# Side-chain swaps in a minibinder against a phosphate-binding protein

The target is a phosphate ABC transporter substrate-binding protein from Alteromonadaceae. Its site is a mostly helical surface with an adjoining loop, where positively charged side chains lie among hydrophobic and polar ones.

Target sequence: MNLTLTLALLMSSQPAKASDEIIVVANLAEPAGTMQKHEVRNLFMGGASSGLEPVTLVPGAQTRLIFNARIVGLTESRIQSYWAQMRFSGRNKAPVQVQSVDAMMEYLLENQGSVGYLPADVTLPETLTVLYTSG

The starting design, a helical minibinder of 75 residues: MSEAQRRDRELFRAELEILGILDDHEELLPPDLREELRSFWVRLDDGAAAPSVSEEEVREAIRRARRAVEEAKRQ

Predicted complex (target, then binder):
Amino acid sequence: MNLTLTLALLMSSQPAKASDEIIVVANLAEPAGTMQKHEVRNLFMGGASSGLEPVTLVPGAQTRLIFNARIVGLTESRIQSYWAQMRFSGRNKAPVQVQSVDAMMEYLLENQGSVGYLPADVTLPETLTVLYTSG
Amino acid sequence: MSEAQRRDRELFRAELEILGILDDHEELLPPDLREELRSFWVRLDDGAAAPSVSEEEVREAIRRARRAVEEAKRQ
Repeated sequence: MNLTLTLALLMSSQPAKASDEIIVVANLAEPAGTMQKHEVRNLFMGGASSGLEPVTLVPGAQTRLIFNARIVGLTESRIQSYWAQMRFSGRNKAPVQVQSVDAMMEYLLENQGSVGYLPADVTLPETLTVLYTSG
Repeated sequence: MSEAQRRDRELFRAELEILGILDDHEELLPPDLREELRSFWVRLDDGAAAPSVSEEEVREAIRRARRAVEEAKRQ
């Protein structure tokens, strides 16, 4: 309850802070409906049986930090430990990693079937579809 | 697959299930059960604490949470 008051005192105009919001974005051959948070989490943690290919930013990227905190709900350490174990067993493959928000945009545009995430304030080309918005 | 690998996989699936319950139904859970699930989530997400977590206790907590959600929806 009191968090809203504290935030209001820090923001004179109360605009949405685009740097704190994440959109989950896909390059789809056909328009699709949105996803729920747990569906996004499952996709990025190895539920790729839907045919979609998750793409993530490298560890340390600020947008990745926000995505993990708001959507995945796991620490970076837990995520990396999970993928290390999966690599050892030869099962699910970790998402492709890209170096920056600009590289994420380029990868999504060039790869149909890919799903990634971006700060909510980016300008999206028409060929990309928003599947989930944090916040 | 070793027993340790099987256990890790099952506990990871349980962690994801807990997160889904909390994301979708947190307000429907009794406060003590909600805190129990959050405690399991924190412990499972912590590499030092996860080996000590009982697989059966986590599964039972999840079953109780799902029953609590169903009961709340009927009211």

All structures and binding effects here are computed, and none has been measured in a lab. Each variant is built from, and compared with, the best design so far.

## Helices 1 and 2 opposite the target's arginines

Glu15→Leu, in binder helix 1, makes predicted affinity fall. The glutamate lies against target Leu74 and forms a salt bridge with target Arg78, whereas the leucine variant cannot be placed reliably on the target. Losing the charge pair is a plausible cause, at least in this version of the binder. Glu15 stays.

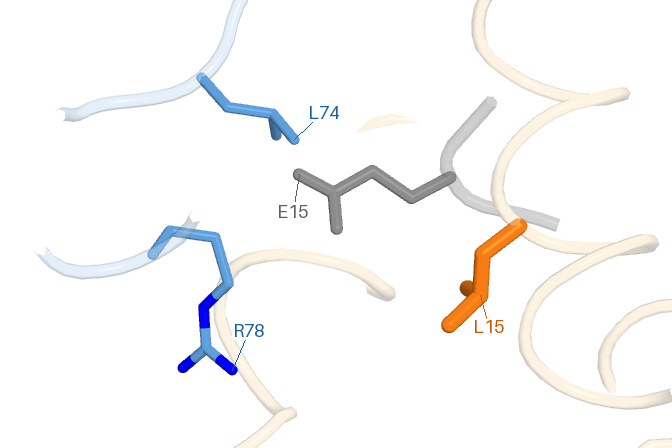
Binder Glu15→Leu beside target Leu74 and Arg78, with the old side chain in gray, the new one in orange and target residues in blue. Only one of the repeated predictions is pictured each time, with dashes for its possible hydrogen bonds; only those that persist from model to model count as bonds in the text.

Leu19→Ile + Leu44→His, in helices 1 and 2, is expected to give a weaker binder. Leu19 nestles against target Arg41, Gly73 and Leu74, while Leu44 only grazes target Arg78. The variant has no trustworthy bound structure. Isoleucine branches closer to the backbone and histidine is more polar, so either could disturb the fit, but their effects cannot be separated. Neither is kept.

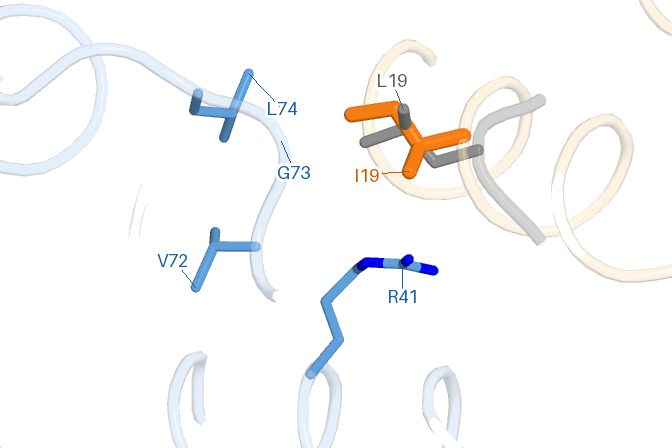
Binder Leu19→Ile with target Arg41, Val72, Gly73 and Leu74.

With Arg9→Glu, in helix 1, predicted affinity rises. The arginine rests against target Arg91, bringing like charges together. Glutamate forms a salt bridge with that residue instead and also contacts target Met86. Relief of the repulsion is a likely reason for the gain, and Glu9 is carried forward.

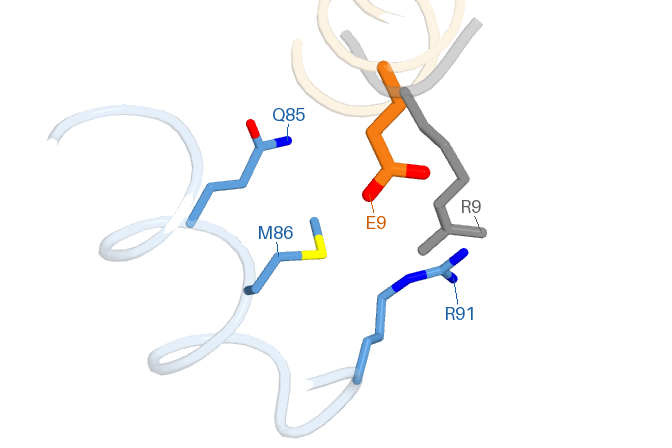
Binder Arg9→Glu with target Gln85, Met86 and Arg91.

## Helix 3 and the far end of helix 1

Gly47→Val, in helix 3, is computed to be favorable. Glycine has no side chain and makes no lasting contact, while valine reaches target Ser77, Arg78 and Ser81. The backbone of binder Asp45 also gains a hydrogen bond to target Thr75. The added side chain seems to fill empty space against the target helix, and Val47 is kept.

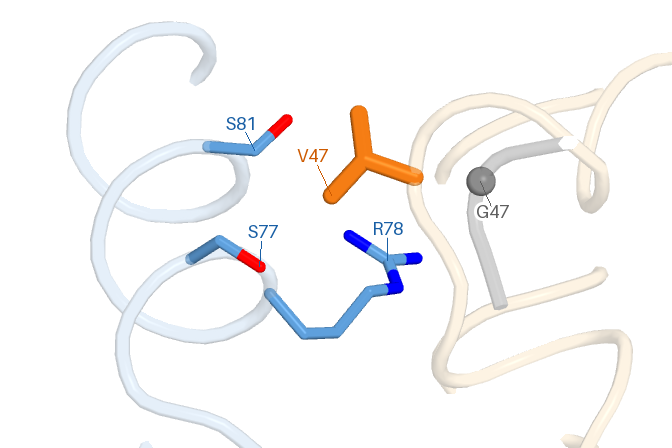
Binder Gly47→Val with target Ser77, Arg78 and Ser81.

Asp23→Leu, late in helix 1, brings a large predicted loss. The aspartate sits against target Lys37 and forms salt bridges with it and with target Arg41. With leucine, no dependable binding arrangement emerges. A hydrocarbon side chain cannot balance these positive charges, which probably explains the result. Asp23 stays.

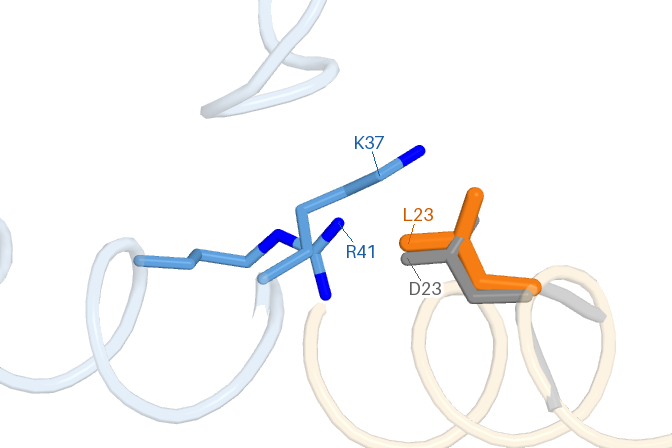
Binder Asp23→Leu with target Lys37 and Arg41, the variant superimposed on the earlier design's pose.

After Ala50→Ile, in helix 3, the modelled interaction gets stronger. Alanine has no consistent contact, but isoleucine reaches target Arg78. Binder Asp45 also settles against that arginine, while binder Val47 lets go of target Ser77. Arginine has a nonpolar stem beneath its charged tip, which may be what suits the larger hydrophobic residue. Ile50 joins the design.

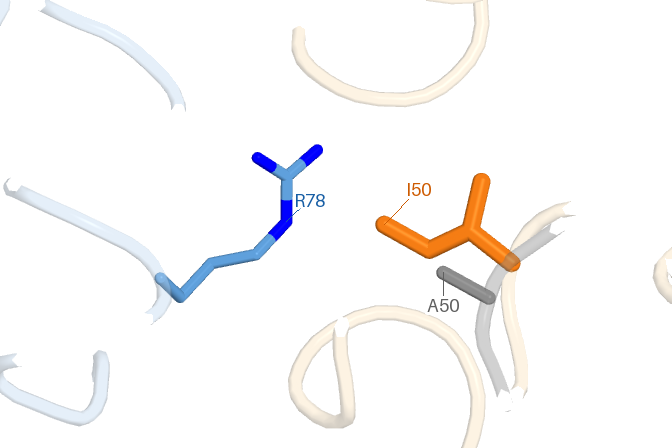
Binder Ala50→Ile with target Arg78.

## Around the target's Gly73–Thr75 loop

Glu15→Leu + Trp41→Ala, in helices 1 and 2, gives a predicted gain. Leu15 keeps the contact with target Leu74 but gives up the salt bridge to target Arg78. Binder Trp41 donates a hydrogen bond to the backbone of target Gly73, whereas alanine makes no lasting contact. Elsewhere, binder Leu16 picks up target Met45, binder Asp8 eases away from target Gln85, and binder Leu19 loses target Gly73.

Glu15→Leu alone is computed to be unfavorable in the starting design, so context matters. Perhaps Val47 and Ile50 now hold target Arg78 well enough to make the salt bridge dispensable, or removing the bulky tryptophan lets the helices settle differently. Neither swap can take the credit alone, and both are carried forward.

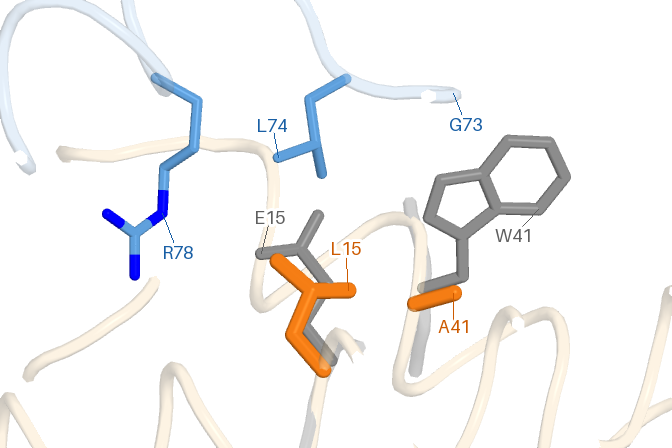
Binder Glu15→Leu + Trp41→Ala with target Gly73, Leu74 and Arg78.

With Asp45→Leu, in helix 2, predicted affinity falls sharply. The aspartate lies against target Leu74 and Thr75, hydrogen bonding to both the backbone and side chain of the threonine. The leucine variant finds no reliable position on the target. Leucine has a similar branched shape but cannot accept hydrogen bonds through its side chain, suggesting that this loop needs a polar partner. Asp45 is retained.

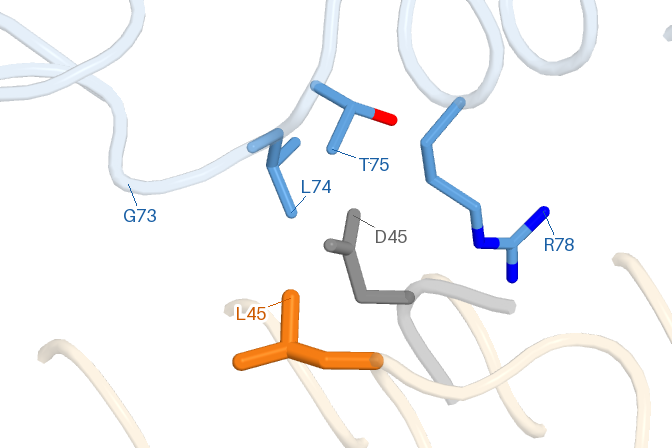
Binder Asp45→Leu with target Gly73, Leu74, Thr75 and Arg78.

Leu19→Asp, in helix 1, is expected to make a much weaker binder. Leucine fits against target Arg41 and Leu74, while the aspartate variant's placement is too uncertain to read contacts from. Although an arginine is nearby, the likely problem is the cost of stripping water from a carboxylate beside target Leu74, along with lost hydrophobic contact. Leu19 stays.

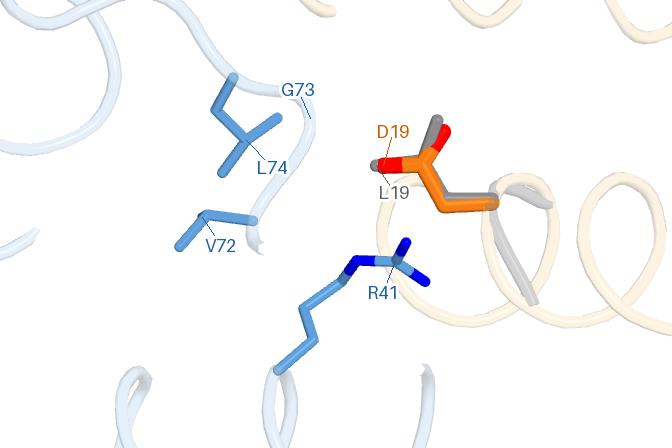
Binder Leu19→Asp with target Arg41, Val72, Gly73 and Leu74, the variant superimposed on the earlier design's pose.

## Early helix 1 and the end of helix 2

Asp8→Met, in helix 1, leaves predicted affinity about the same. Both side chains merely brush target Gln85, so this position appears too peripheral for the change in charge and length to matter. The swap is not adopted.

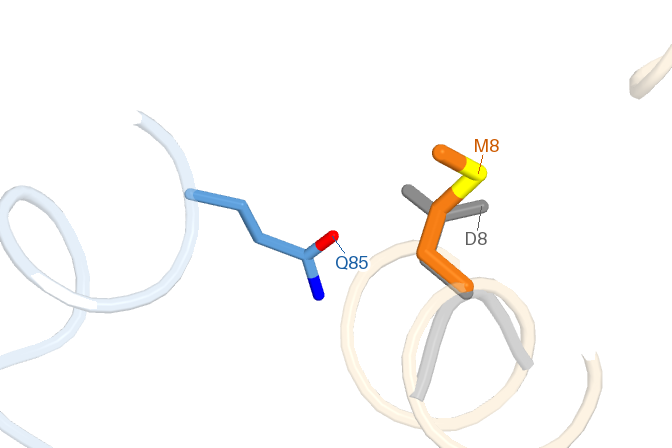
Binder Asp8→Met with target Gln85.

Leu44→Gln, in helix 2, is computed to be strongly unfavorable. The backbone of Leu44 hydrogen bonds to target Arg78, whereas glutamine makes only glancing contact with target Thr75 and Arg78. Binder Glu9 also loses its packing against target Met86 and Arg91, and binder Leu16 loses target Met45. Glutamine has the same backbone atoms, so the effect is probably indirect: leucine may help hold the binder's helices in position. Leu44 stays.

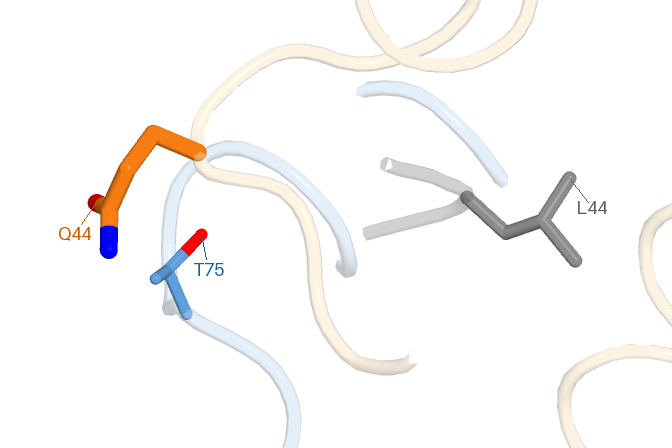
Binder Leu44→Gln with target Thr75, the old binder superimposed on the new pose.

Glu9→Phe, in helix 1, is computed to be roughly neutral. Phenylalanine keeps the contacts with target Met86 and Arg91 without the salt bridge. Binder Asp8 gains contact with target Gln85, and the backbone of binder Asp45 gains a hydrogen bond to target Thr75. These may compensate, or the main benefit at position 9 may simply come from removing the original positive charge. The design keeps Glu9.

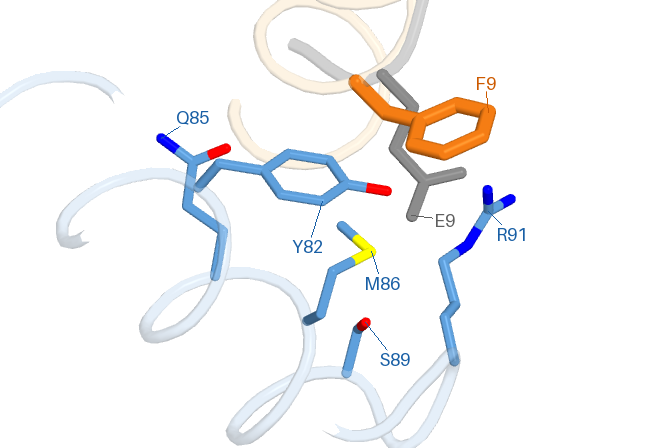
Binder Glu9→Phe with target Tyr82, Gln85, Met86, Ser89 and Arg91.

With Asp45→Ser, in helix 2, the modelled interaction gets much weaker. Serine only skims target Leu74 and Arg78, and the aspartate's hydrogen bonds to target Thr75 are gone. Binder Val47 and Ile50 also lose their hold on target Arg78. Taken with the leucine variant, this suggests that neither bulk nor polarity alone can replace a well-placed carboxylate. Asp45 remains.

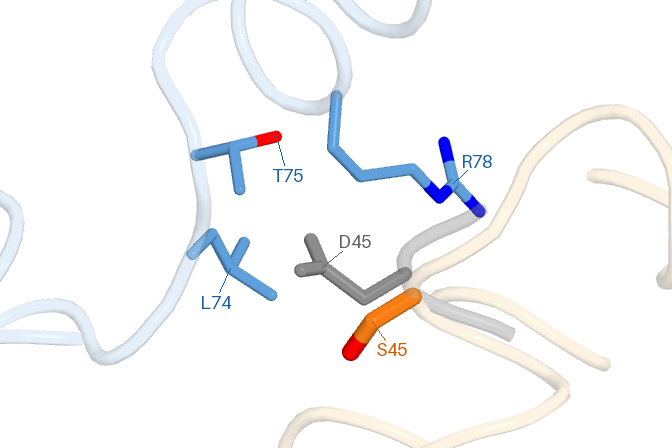
Binder Asp45→Ser with target Leu74, Thr75 and Arg78.

## Along the target's helices

Gln5→Val, near the start of helix 1, produces no clear predicted change. Glutamine lightly touches target Gln85, Phe88 and Ser89, while valine sits more firmly against the serine alone. Trading loose contacts for a small, closer one seems to be an even exchange, and Gln5 stays.

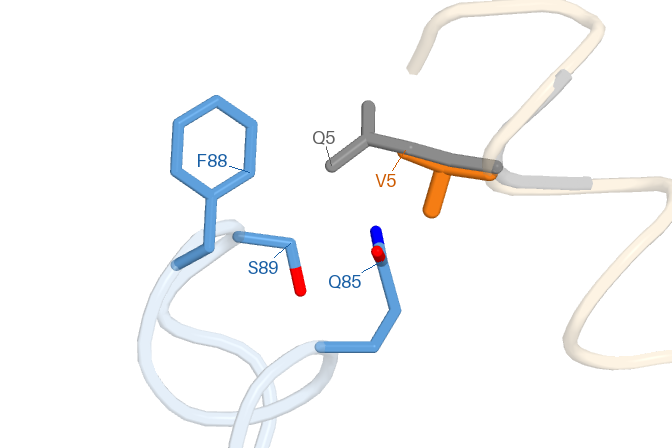
Binder Gln5→Val with target Gln85, Phe88 and Ser89.

After Asp24→Glu, at the other end of helix 1, predicted affinity holds about level. Both acids hydrogen bond to target His38, and the longer glutamate also leans against it. The shared carboxylate apparently does the same job at either length, so Asp24 is left in place.

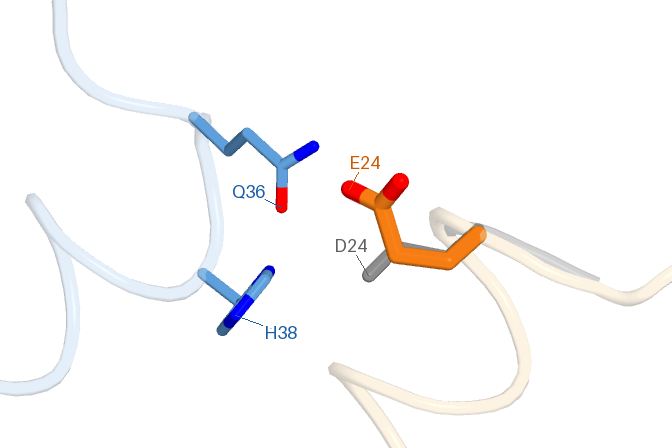
Binder Asp24→Glu with target Gln36 and His38.

Val47→Asn, in helix 3, leaves the modelled interaction about as strong as before. Valine now rests against target Arg78, whereas asparagine hydrogen bonds to target Ser77 and Ser81. This surface seems to accept either nonpolar packing or polar bonding, neither of which the original glycine supplies. Val47 is retained.

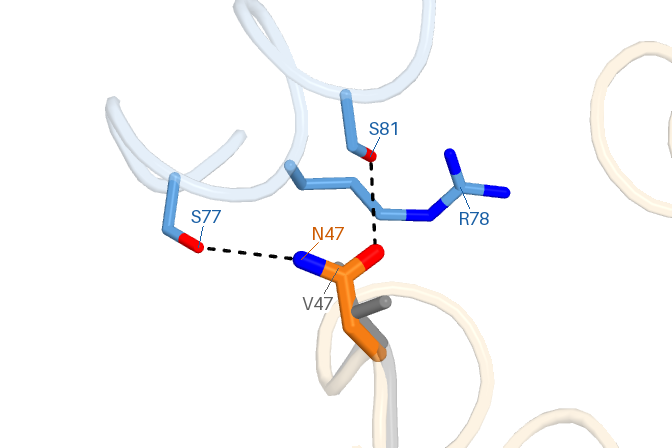
Binder Val47→Asn with target Ser77, Arg78 and Ser81.

Asp23→Asn, in helix 1, causes a large predicted loss. The aspartate's salt bridges to target Lys37 and Arg41 give way to faint contact with those residues. Asparagine is nearly the same size and still polar, but neutral. Together with the leucine variant, this points to the negative charge itself as what matters. Asp23 stays.

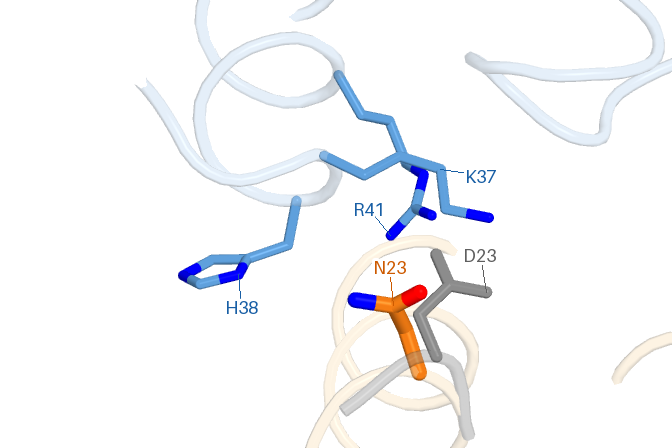
Binder Asp23→Asn with target Lys37, His38 and Arg41.

Gly20→Ser, in helix 1, is expected to bind about equally well. Glycine hardly reaches target His38 and Arg41. Serine makes fuller contact with the histidine, but binder Leu16 loses target Met45, and the changes may offset each other. The swap is not kept.

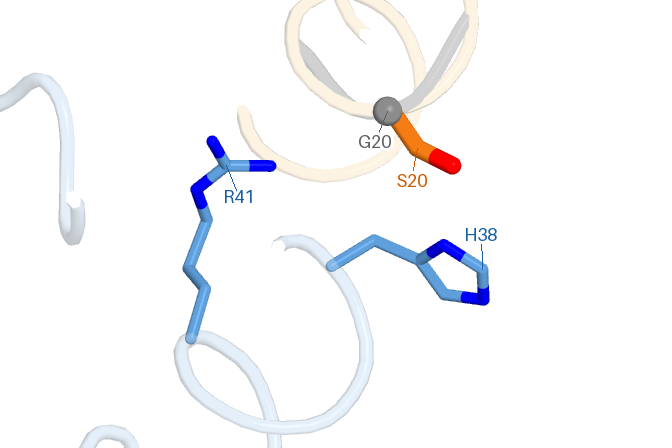
Binder Gly20→Ser with target His38 and Arg41.

## The whole interface

The best design overall carries Arg9→Glu + Glu15→Leu + Trp41→Ala + Gly47→Val + Ala50→Ile. It is expected to be a much stronger binder than the start, and its interface is predicted with confidence.

Final sequence: MSEAQRRDEELFRALLEILGILDDHEELLPPDLREELRSFAVRLDDVAAIPSVSEEEVREAIRRARRAVEEAKRQ

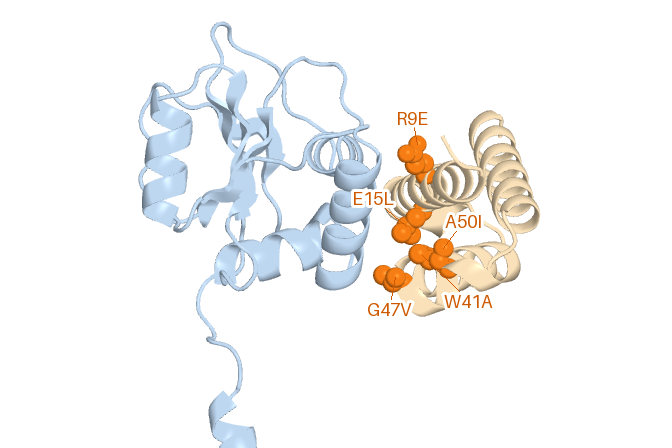
The whole final complex, with the target in pale blue, the binder in pale orange and side chains that differ from the start as orange spheres.

Against this target, the predictions favor a hydrophobic center flanked by precisely placed acids. Binder Asp23 pairs with target Lys37 and Arg41, and binder Asp45 hydrogen bonds to target Thr75. Binder Phe12, Leu15, Leu16 and Leu19 cover the patch around target Met45 and Leu74, although positions 12 and 16 are never varied. Leucine is also favored at binder position 44, probably as structural support.

Around that center, the predictions favor helix 3 side chains that reach the target near its Arg78: valine or asparagine at 47, and isoleucine at 50. Opposite target Arg91, binder position 9 does about equally well with glutamate or phenylalanine. Binder positions 5, 8, 20 and 24 each tolerate the alternative tried.

The things to avoid, by these predictions, are a positive charge at binder position 9, neutral replacements for the aspartates at 23 and 45, a polar residue at 44, and an acid at 19. Even on this positively charged site, negative charge is favored only where it has a suitable partner and displaces no important hydrophobic contact.